# Designing a nanobody for a helical surface on a DUF2218 domain

## The target and the starting nanobody

The target was a DUF2218 domain-containing protein from Acinetobacter, and the sequence below may be one domain of it. The binder was a nanobody, a single antibody domain that meets its target mainly through three loops, CDR1, CDR2 and CDR3.

The site posed a mixed chemical problem. Most of it was helical, and it set greasy and aromatic side chains (Trp24, Phe28, Met41, Tyr70, Leu71, Val74) among polar and charged ones (His23, Lys27, Asp67, Gln73, Asp77, His78, Arg81). A binder had to bury the first group without leaving the charges of the second unanswered. Which loop should do which job was the open question.

Every verdict on binding here is computational, a call based on how a structure prediction model scored the interface; the structures are modelled too, and nothing was measured. Residues are numbered sequentially along each chain, not by an antibody scheme.

Target sequence: MMNSSAHIQTTQASRIAKRLLNHWKHKFDVVDNATLYQIMMPTATILLMPQTDELVVKIQVKDAATDLSYLEQVVLDHLSRMAQTELSAVWQHH

Starting nanobody sequence: QVKLQESGGGLVQPGESLTLSCAVSVRIDRAVRSGWYRQAPGKQREMVASIDMLDDTDYLDSVKGRFTVSRDNTKNTVKLQMNSLKPEDTAIYYCNAYLSVSGVFGDYWGQGTQVTVSS

Co-folded model of the target and the binder:
Amino acid sequence: MMNSSAHIQTTQASRIAKRLLNHWKHKFDVVDNATLYQIMMPTATILLMPQTDELVVKIQVKDAATDLSYLEQVVLDHLSRMAQTELSAVWQHH
Amino acid sequence: QVKLQESGGGLVQPGESLTLSCAVSVRIDRAVRSGWYRQAPGKQREMVASIDMLDDTDYLDSVKGRFTVSRDNTKNTVKLQMNSLKPEDTAIYYCNAYLSVSGVFGDYWGQGTQVTVSS
Repeated sequence: MMNSSAHIQTTQASRIAKRLLNHWKHKFDVVDNATLYQIMMPTATILLMPQTDELVVKIQVKDAATDLSYLEQVVLDHLSRMAQTELSAVWQHH
Repeated sequence: QVKLQESGGGLVQPGESLTLSCAVSVRIDRAVRSGWYRQAPGKQREMVASIDMLDDTDYLDSVKGRFTVSRDNTKNTVKLQMNSLKPEDTAIYYCNAYLSVSGVFGDYWGQGTQVTVSS
């Protein structure tokens, strides 16, 4: 099982996470717990954990064939759209 | 080397339709996003329509309901259906794809195709 995580600097972490969850709930099963948002894609689970000054993002891959680097870019692109500004992430693999 | 080639531009009357097509030399189903930008003389290049690898689409507000972006993974093409064209849609339209080559992500651009809607 391969995981990736990032800490995205923002003071609007909860708003951004909720907006992304609401955007994707029409395509994927989601769990809305105010401190932990989950988006269950067929090949990965996306975890969004809002904090005061950052959004912690984790990607938990279900299948070794999943292209993690592409998924990281898709997630970051969508978060930036929800934030209405370009966000930066440094992804750490585990 | 990644190459993007637009086709389908031309001169049309207001209210008419055009279909732009972009042939991509690598697998387009491996693009994080792809789509269309445009640039009119004296203006900044702007995103018109995009489609990502999850099939989510995004559109410039002024083209919503008139333009439709699509991707054909079998033909390795990205298309823009432009309906109800207006003079303000006159611009050079550029195909764009954001994808990885040898592990490095980057934006790749076509050379552009002119769309002119007579006033």

The starting nanobody had no confidently modelled pose, so its contacts could not be read at the outset. It served as the first parent sequence, the design against which the next candidate was compared.

## CDR2 and CDR1 against the helices

The first candidate carried two CDR2 mutations, glutamate in place of Asp52 and valine in place of Leu54. No reliable contacts were known for either old residue. The pair was predicted to be harmful, and the parent sequence stayed as it was. The new pose was no more trustworthy than the old one, so the contacts offer no explanation. Both changes were conservative: one lengthened an acidic side chain, the other trimmed a greasy one.

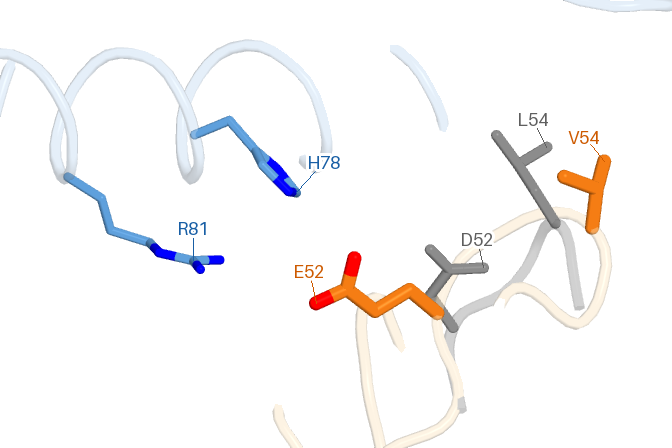
Close-up of valine in place of Leu54 and glutamate in place of Asp52, with the old side chains in gray, the new ones in orange, and the target's His78 and Arg81 in blue. Throughout, dashed lines are the polar contacts of just the one model drawn; the discussion ignores those that don't recur across predictions.

The second candidate moved to CDR1, with serine in place of Ala31. The alanine, too, had no dependable contacts to describe. This candidate was a better predicted binder, and Ser31 was carried forward into the parent sequence. In the new model the serine made only light contact with the target's Tyr70. Serine is small and polar, which may suit the edge of that aromatic residue, but so slight a contact explains little by itself.

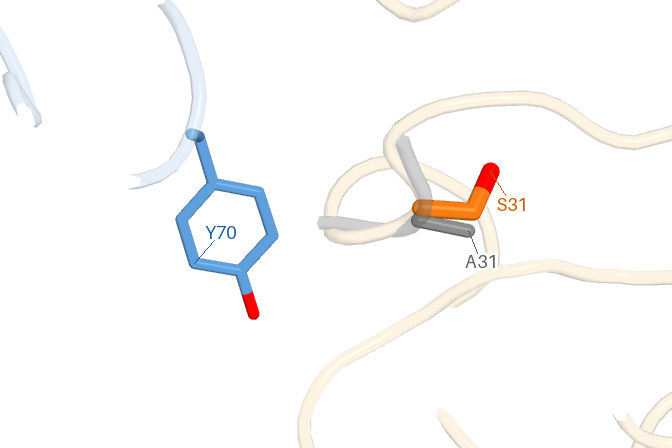
Close-up of serine in place of Ala31, near the target's Tyr70.

The third candidate put asparagine in place of Arg33, also in CDR1. The arginine had lain against the target's Asp77 and formed a salt bridge with it. The mutation was expected to reduce affinity severely, so Arg33 was kept. No confident pose remained. Asparagine is polar but uncharged, so the likely reason is that Asp77 lost its charged partner.

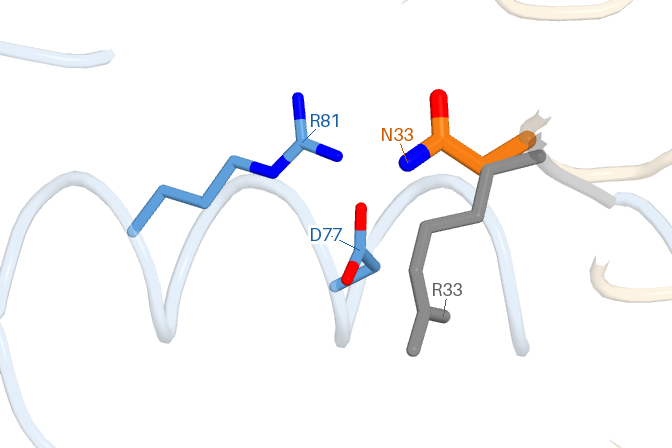
Close-up of asparagine in place of Arg33, with the target's Asp77 and Arg81.

The fourth candidate returned to CDR2 with two mutations, phenylalanine in place of Leu54 and valine in place of Asp56. Leu54 had packed on the target's Met41 and Val74, while its backbone hydrogen-bonded to Lys27. Asp56 had hydrogen-bonded to His23, Trp24 and His78, and had also rested against His23. The pair was predicted to improve binding by a wide margin, and both mutations entered the parent sequence. Phe54 now packed on Trp24, Phe28 and Met41 and kept the backbone bond to Lys27; Val56 packed on His23, Trp24 and Lys27. Elsewhere, binder residues Val32, Arg33 and Asp52 gained contacts with Asp77, Arg81 and His23 respectively, while Phe105 lost one with Ser69. A plausible reading is that two greasy side chains suited the aromatic surface around Trp24 better than a smaller one and an acid, though the two effects cannot be separated.

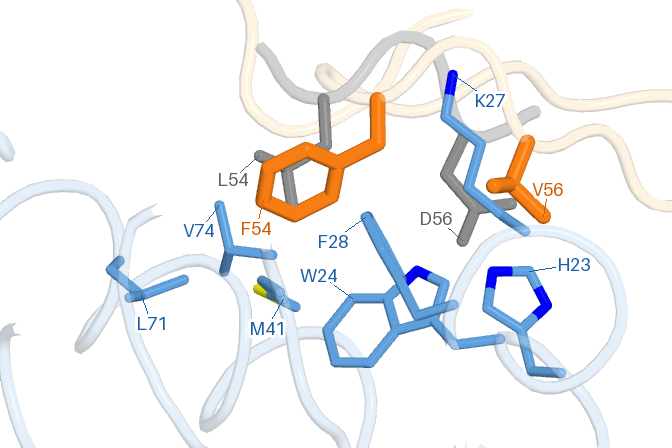
Close-up of phenylalanine in place of Leu54 and valine in place of Asp56, with the target's His23, Trp24, Lys27, Phe28, Met41, Leu71 and Val74.

## CDR3 at Tyr70 and Gln73, and its neighbors in CDR1 and CDR2

The next candidate tested CDR3, with threonine in place of Phe105. The phenylalanine had packed on the target's Tyr70 and Gln73. The change was predicted to impair binding badly, and the parent sequence kept Phe105. The nanobody settled into a different pose, in which Thr105 only brushed Asp63. Threonine is small and has no ring, so it probably could not replace the surface that phenylalanine had covered.

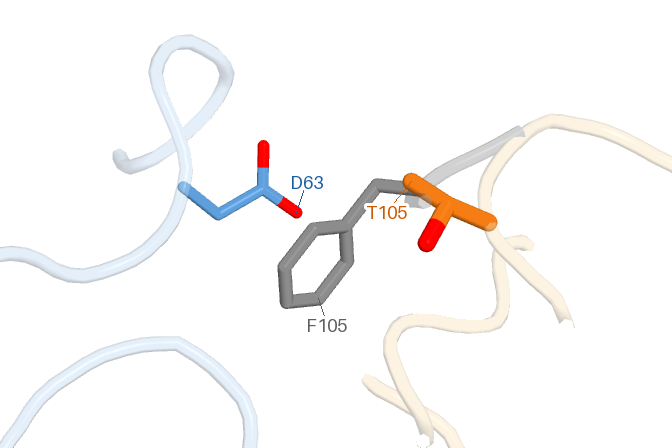
Close-up of threonine in place of Phe105, with the old binder laid onto the new pose and the target's Asp63 shown.

Another candidate combined lysine in place of Arg33 with tryptophan in place of Phe54. Arg33 had packed on Asp77 and Arg81 and held its salt bridge with Asp77, despite the like charge of Arg81 nearby. Phe54 had covered Trp24, Phe28 and Met41, with its backbone bonded to Lys27. By the score this candidate was far inferior, and neither mutation was kept. The model no longer placed the nanobody with confidence. Lysine keeps the positive charge and tryptophan keeps an aromatic surface, so neither basic property was lost; the larger tryptophan may have fitted poorly, but the pair does not reveal which change did the damage.

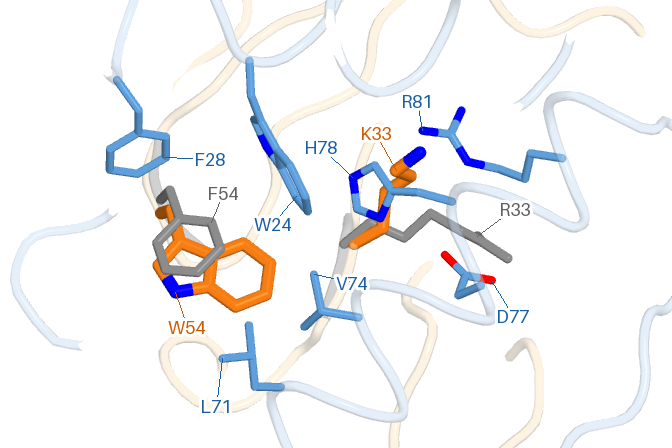
Close-up of tryptophan in place of Phe54 and lysine in place of Arg33, laid onto the earlier pose, with target residues including Trp24, Phe28, Asp77 and Arg81.

CDR1 was then probed at its other arginine, with isoleucine in place of Arg30. This arginine had formed a salt bridge with the target's Asp67, packed on Tyr70, and made a backbone hydrogen bond to Tyr70. The candidate was a much poorer predicted binder, and Arg30 stayed. No trustworthy pose was left to inspect. Isoleucine is greasy and uncharged, so the loss of the charge pairing with Asp67 is the likeliest cause.

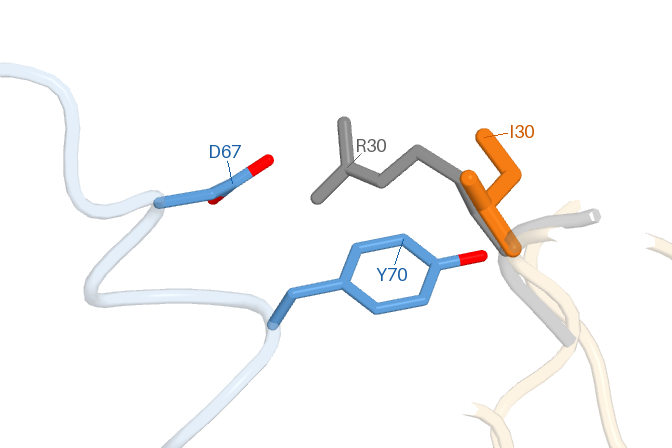
Close-up of isoleucine in place of Arg30, laid onto the earlier pose, with the target's Asp67 and Tyr70.

Position 105 came up with a different chemistry, aspartate in place of Phe105. The old residue's partners were still Tyr70 and Gln73. The mutation was predicted to be very harmful, and the phenylalanine was retained. The modelled pose lost its confidence. Aspartate is small and charged, and presumably gave Tyr70 no greasy surface to rest on.

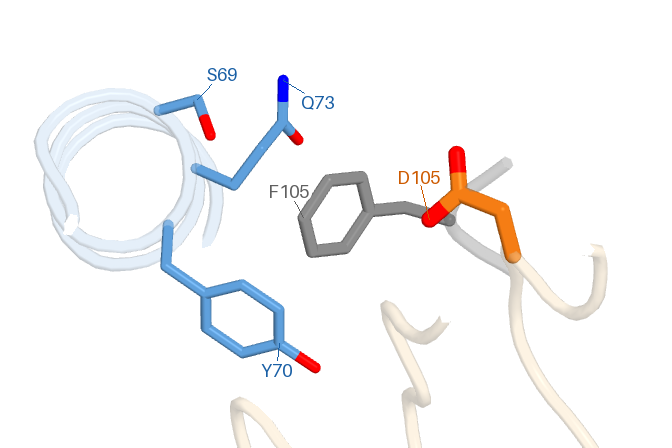
Close-up of aspartate in place of Phe105, laid onto the earlier pose, with the target's Ser69, Tyr70 and Gln73.

The following candidate paired isoleucine in place of Val32 with glutamine in place of Phe54. Val32, in CDR1, had packed on Tyr70, Val74 and Asp77; Phe54 had its contacts with Trp24, Phe28 and Met41 and its backbone bond to Lys27. Affinity was expected to fall steeply, and the parent sequence did not change. Neither new residue could be placed confidently. Glutamine is polar and has no ring, a poor match for an aromatic pocket, but the larger isoleucine may have contributed.

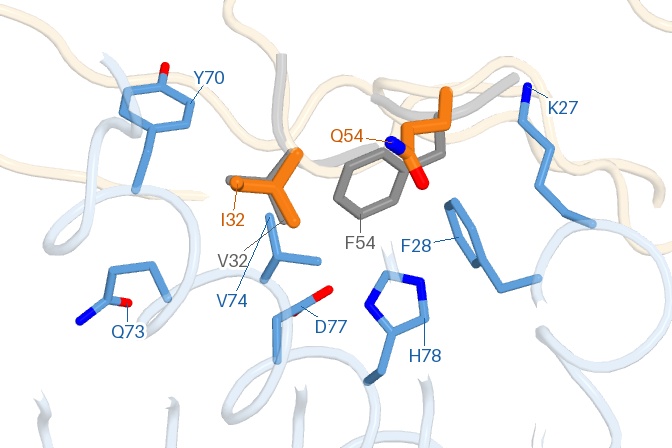
Close-up of glutamine in place of Phe54 and isoleucine in place of Val32, laid onto the earlier pose, with target residues including Lys27, Phe28, Tyr70, Val74 and Asp77.

Two neighbors in CDR1 changed together next, with alanine in place of Val32 and isoleucine in place of Arg33. The valine had touched Tyr70, Val74 and Asp77, and the arginine had packed on Asp77 and Arg81 while pairing its charge with Asp77. The double mutant was far inferior by the score, so both old residues remained. Again there was no confident pose. Alanine offers less greasy surface and isoleucine no charge; either loss could matter, and the pair leaves them tangled.

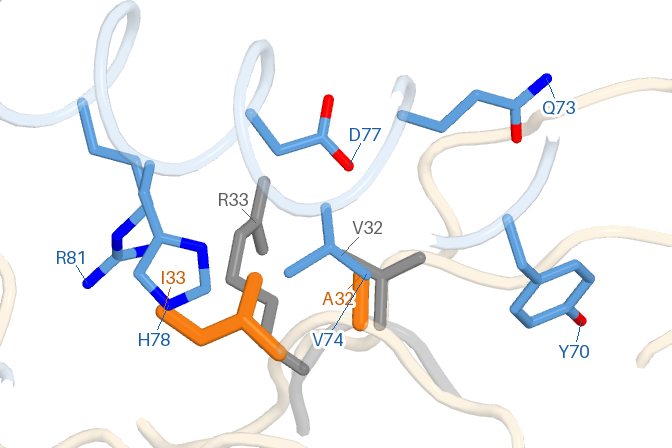
Close-up of alanine in place of Val32 and isoleucine in place of Arg33, with target residues including Tyr70, Val74, Asp77 and Arg81.

Leucine in place of Arg30 gave a second greasy test of that position, where the arginine had its salt bridge with Asp67 and its contacts with Tyr70. Binding was predicted to be strongly impaired, and the arginine was kept. The nanobody adopted a different pose, with Leu30 packed on the target's Pro42. As with isoleucine, an uncharged side chain could not pair with Asp67, which is probably what counted.

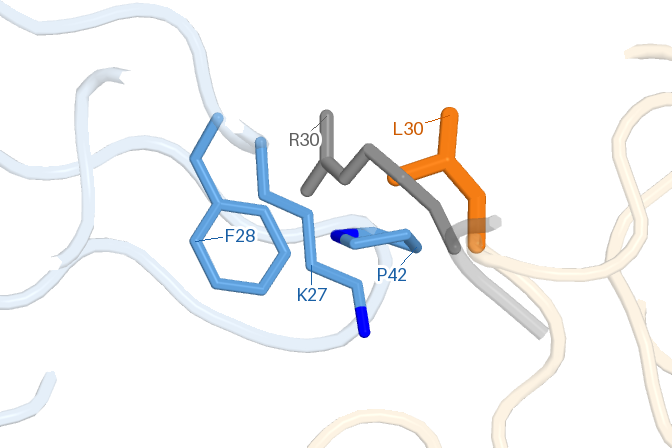
Close-up of leucine in place of Arg30, with the old binder laid onto the new pose and the target's Lys27, Phe28 and Pro42 shown.

## More of CDR3, and the loops in combination

Attention shifted within CDR3 to a candidate with arginine in place of Tyr98 and isoleucine in place of Ser100. Tyr98 had hydrogen-bonded to Gln73 and packed on Asp77; Ser100 had packed on Tyr70. The pair was expected to reduce affinity, and it was not carried forward. Yet every one of those contacts survived, and Arg98 even added a salt bridge with Asp77. The contacts therefore do not explain the result, a useful reminder that an extra salt bridge does not guarantee a better score.

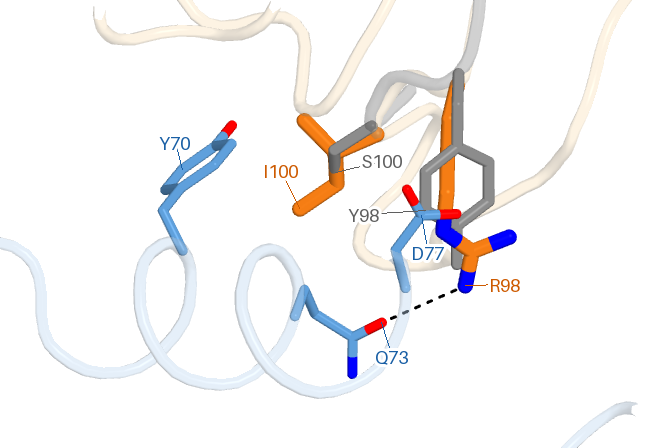
Close-up of arginine in place of Tyr98 and isoleucine in place of Ser100, with the target's Tyr70, Gln73 and Asp77.

In CDR2, one candidate had tyrosine in place of Phe54 and alanine in place of Val56. Phe54 had covered Trp24, Phe28 and Met41 and bonded through its backbone to Lys27, while Val56 had packed on His23, Trp24 and Lys27. It was a far poorer predicted binder, and the parent sequence held. Its pose was not reliable. Tyrosine adds a polar group to the ring and alanine removes greasy bulk, so both may have weakened the fit to this surface, in proportions that remain unknown.

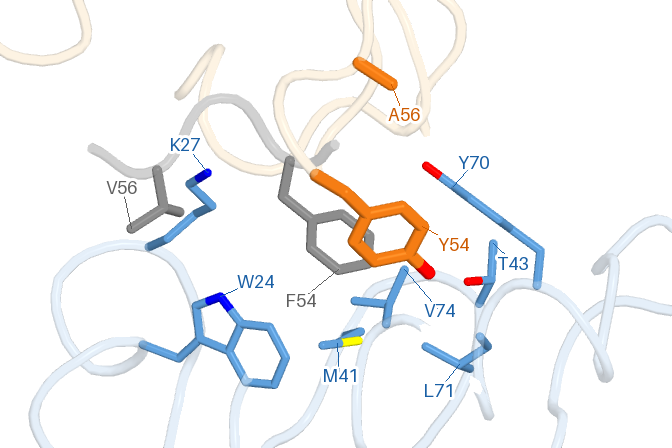
Close-up of tyrosine in place of Phe54 and alanine in place of Val56, with target residues including Trp24, Lys27, Met41 and Val74.

Valine in place of Arg33 was then joined to tyrosine in place of Asp55. The arginine had its usual contacts with Asp77 and Arg81; Asp55 had no steady contact with the target. The score put this candidate far below the parent sequence, which was left alone. No dependable contacts could be read from the model. Valine cannot pair with Asp77, a likely problem, though the bulky Tyr55 could have added to it.

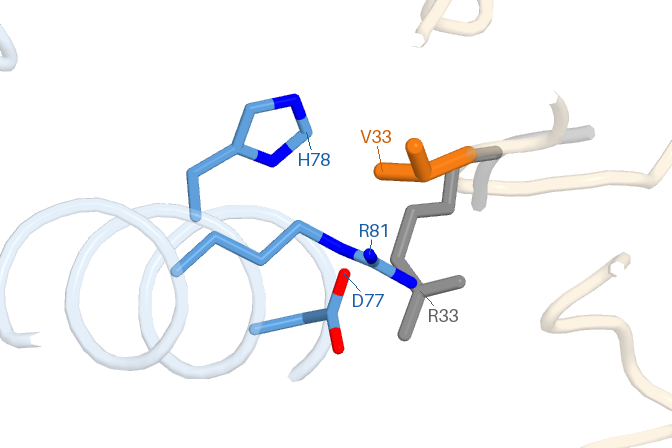
Close-up of valine in place of Arg33, with the target's Asp77, His78 and Arg81.

A further candidate joined CDR2 and CDR3, with proline in place of Met53 and tyrosine in place of Phe105. Met53 had packed on Tyr70 and Val74, and Phe105 on Tyr70 and Gln73. The combination was predicted to be very helpful, and both mutations were carried into the parent sequence. Pro53 kept both of the methionine's contacts, while Tyr105 kept only Gln73. The backbone of Ser31 gained a hydrogen bond to Tyr70, whereas Arg33 no longer packed on Asp77, though its salt bridge remained, and Ser100 moved off Tyr70. This exchange of contacts does not clearly account for so large a gain; tyrosine's added polarity may suit Gln73.

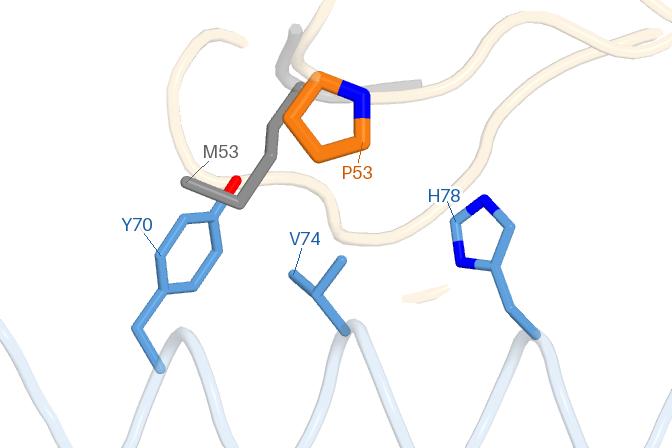
Close-up of proline in place of Met53, with the target's Tyr70, Val74 and His78.

Both CDR1 arginines changed in the next candidate, with phenylalanine in place of Arg30 and glutamine in place of Arg33. Arg30 had held its salt bridge with Asp67, and Arg33 had paired with Asp77 while packing on Arg81. The double mutation was predicted to be severely harmful, and both arginines were kept. Phe30 made only a glancing contact with Tyr70, Gln33 still packed on Arg81, and Pro53 lost Val74. Both salt bridges had gone, which probably left two target acids without partners.

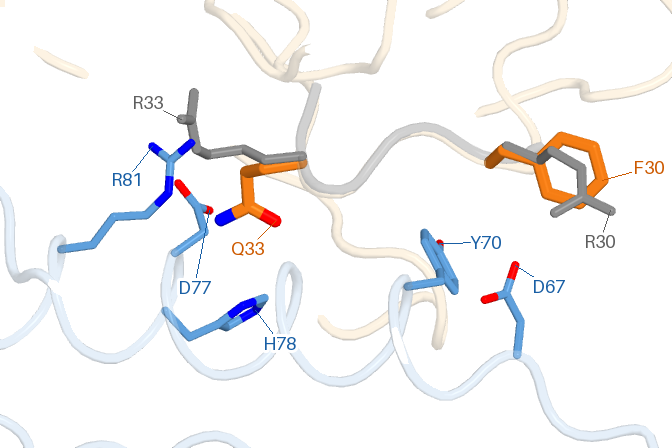
Close-up of glutamine in place of Arg33 and phenylalanine in place of Arg30, with the target's Asp67, Tyr70, Asp77, His78 and Arg81.

Next came tyrosine in place of Val32 together with valine in place of Tyr105. Val32 had packed on Tyr70, Gln73, Val74 and Asp77, and Tyr105 on Gln73. Affinity was expected to drop sharply, so neither change was adopted. The model offered no confident arrangement. Tyrosine is much larger than valine and may have crowded the space at position 32, but the loss of the ring at 105 is an equally open explanation.

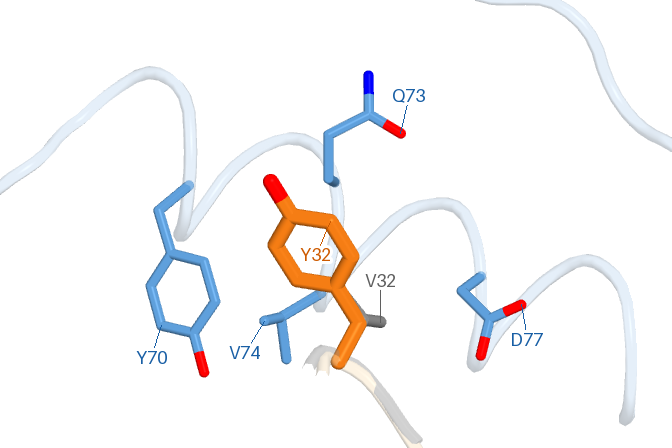
Close-up of tyrosine in place of Val32, laid onto the earlier pose, with the target's Tyr70, Gln73, Val74 and Asp77.

One candidate placed arginine at position 53 in place of Pro53 and phenylalanine at 105 in place of Tyr105. The proline had touched Tyr70 and Val74, and the tyrosine Gln73. By the score this was much inferior, and the parent sequence kept Pro53 and Tyr105. Arg53 packed on Tyr70 and hydrogen-bonded to it but lost Val74; Phe105 packed on both Tyr70 and Gln73. The backbone of Arg30 also gained a hydrogen bond to Tyr70, while Val32 lost Gln73. A large charged side chain beside greasy Val74 is a possible culprit, though the contacts gained show that the tally alone does not settle the matter.

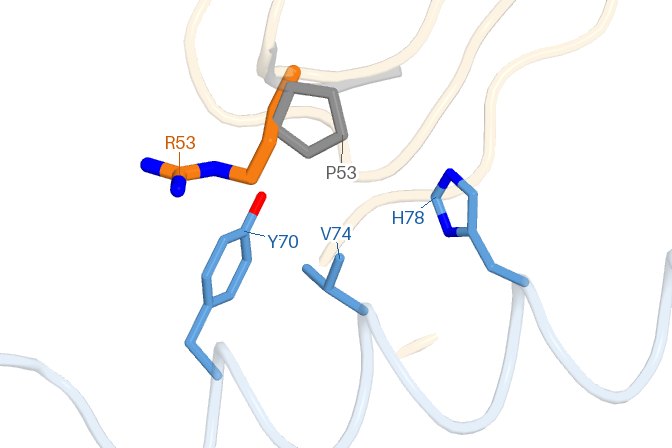
Close-up of arginine in place of Pro53, with the target's Tyr70, Val74 and His78.

The last candidate had a single mutation, valine in place of Arg33, where the arginine had paired with Asp77 and packed on Arg81. It was predicted to impair binding greatly, and Arg33 stayed. Val33 barely reached Asp77, the pose shifted, and neighboring Val32 lost Tyr70 and Gln73. With no second mutation to share the blame, the missing positive charge is the simplest explanation.

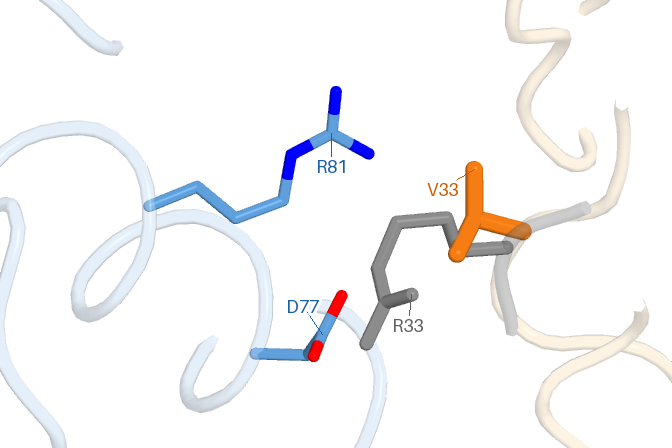
Close-up of valine in place of Arg33, with the target's Asp77 and Arg81.

## The finished interface

The best design overall was therefore the parent sequence set by proline at 53 and tyrosine at 105. It differed from the starting nanobody by Ser31, Pro53, Phe54, Val56 and Tyr105, and was far superior to it by the score, with a confidently modelled interface.

Final nanobody sequence: QVKLQESGGGLVQPGESLTLSCAVSVRIDRSVRSGWYRQAPGKQREMVASIDPFDVTDYLDSVKGRFTVSRDNTKNTVKLQMNSLKPEDTAIYYCNAYLSVSGVYGDYWGQGTQVTVSS

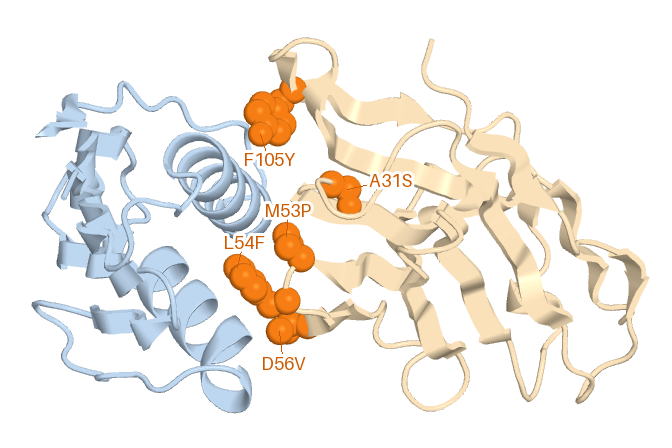
The whole final complex, with the target in pale blue, the binder in pale orange, and the side chains that differ from the start as orange spheres.

## What this surface wants from a binder

The predictions favor a division of labor. In CDR1, positions 30 and 33 call for arginine, to answer the target's Asp67 and Asp77. Greasy replacements at 30 and uncharged ones at 33 did badly even as single mutations. Lysine at 33 was tried only beside another change, so its failure is less certain. Between them, Val32 sits against Tyr70, Gln73, Val74 and Asp77; smaller and larger side chains all fared poorly there, but always with a partner mutation. Serine at 31 was favored on its own.

In CDR2, position 54 favors phenylalanine against Trp24, Phe28 and Met41. Valine, tryptophan, tyrosine and glutamine all appeared in losing pairs, so the preference is consistent but never isolated. Position 56 seems to want a modest greasy side chain such as valine, and 53 a compact one such as proline, with the same caution. Asp52, which hydrogen-bonds to His23, Trp24 and His78 in the final model, is best left alone.

In CDR3, position 105 needs an aromatic ring near Gln73: threonine and aspartate each failed alone. Whether tyrosine truly beats phenylalanine there is unresolved, because the two were exchanged only alongside changes at 53. What the predictions advise against is removing the CDR1 charges, putting polar or small side chains where the aromatic surface needs covering, and trusting a contact count over the score.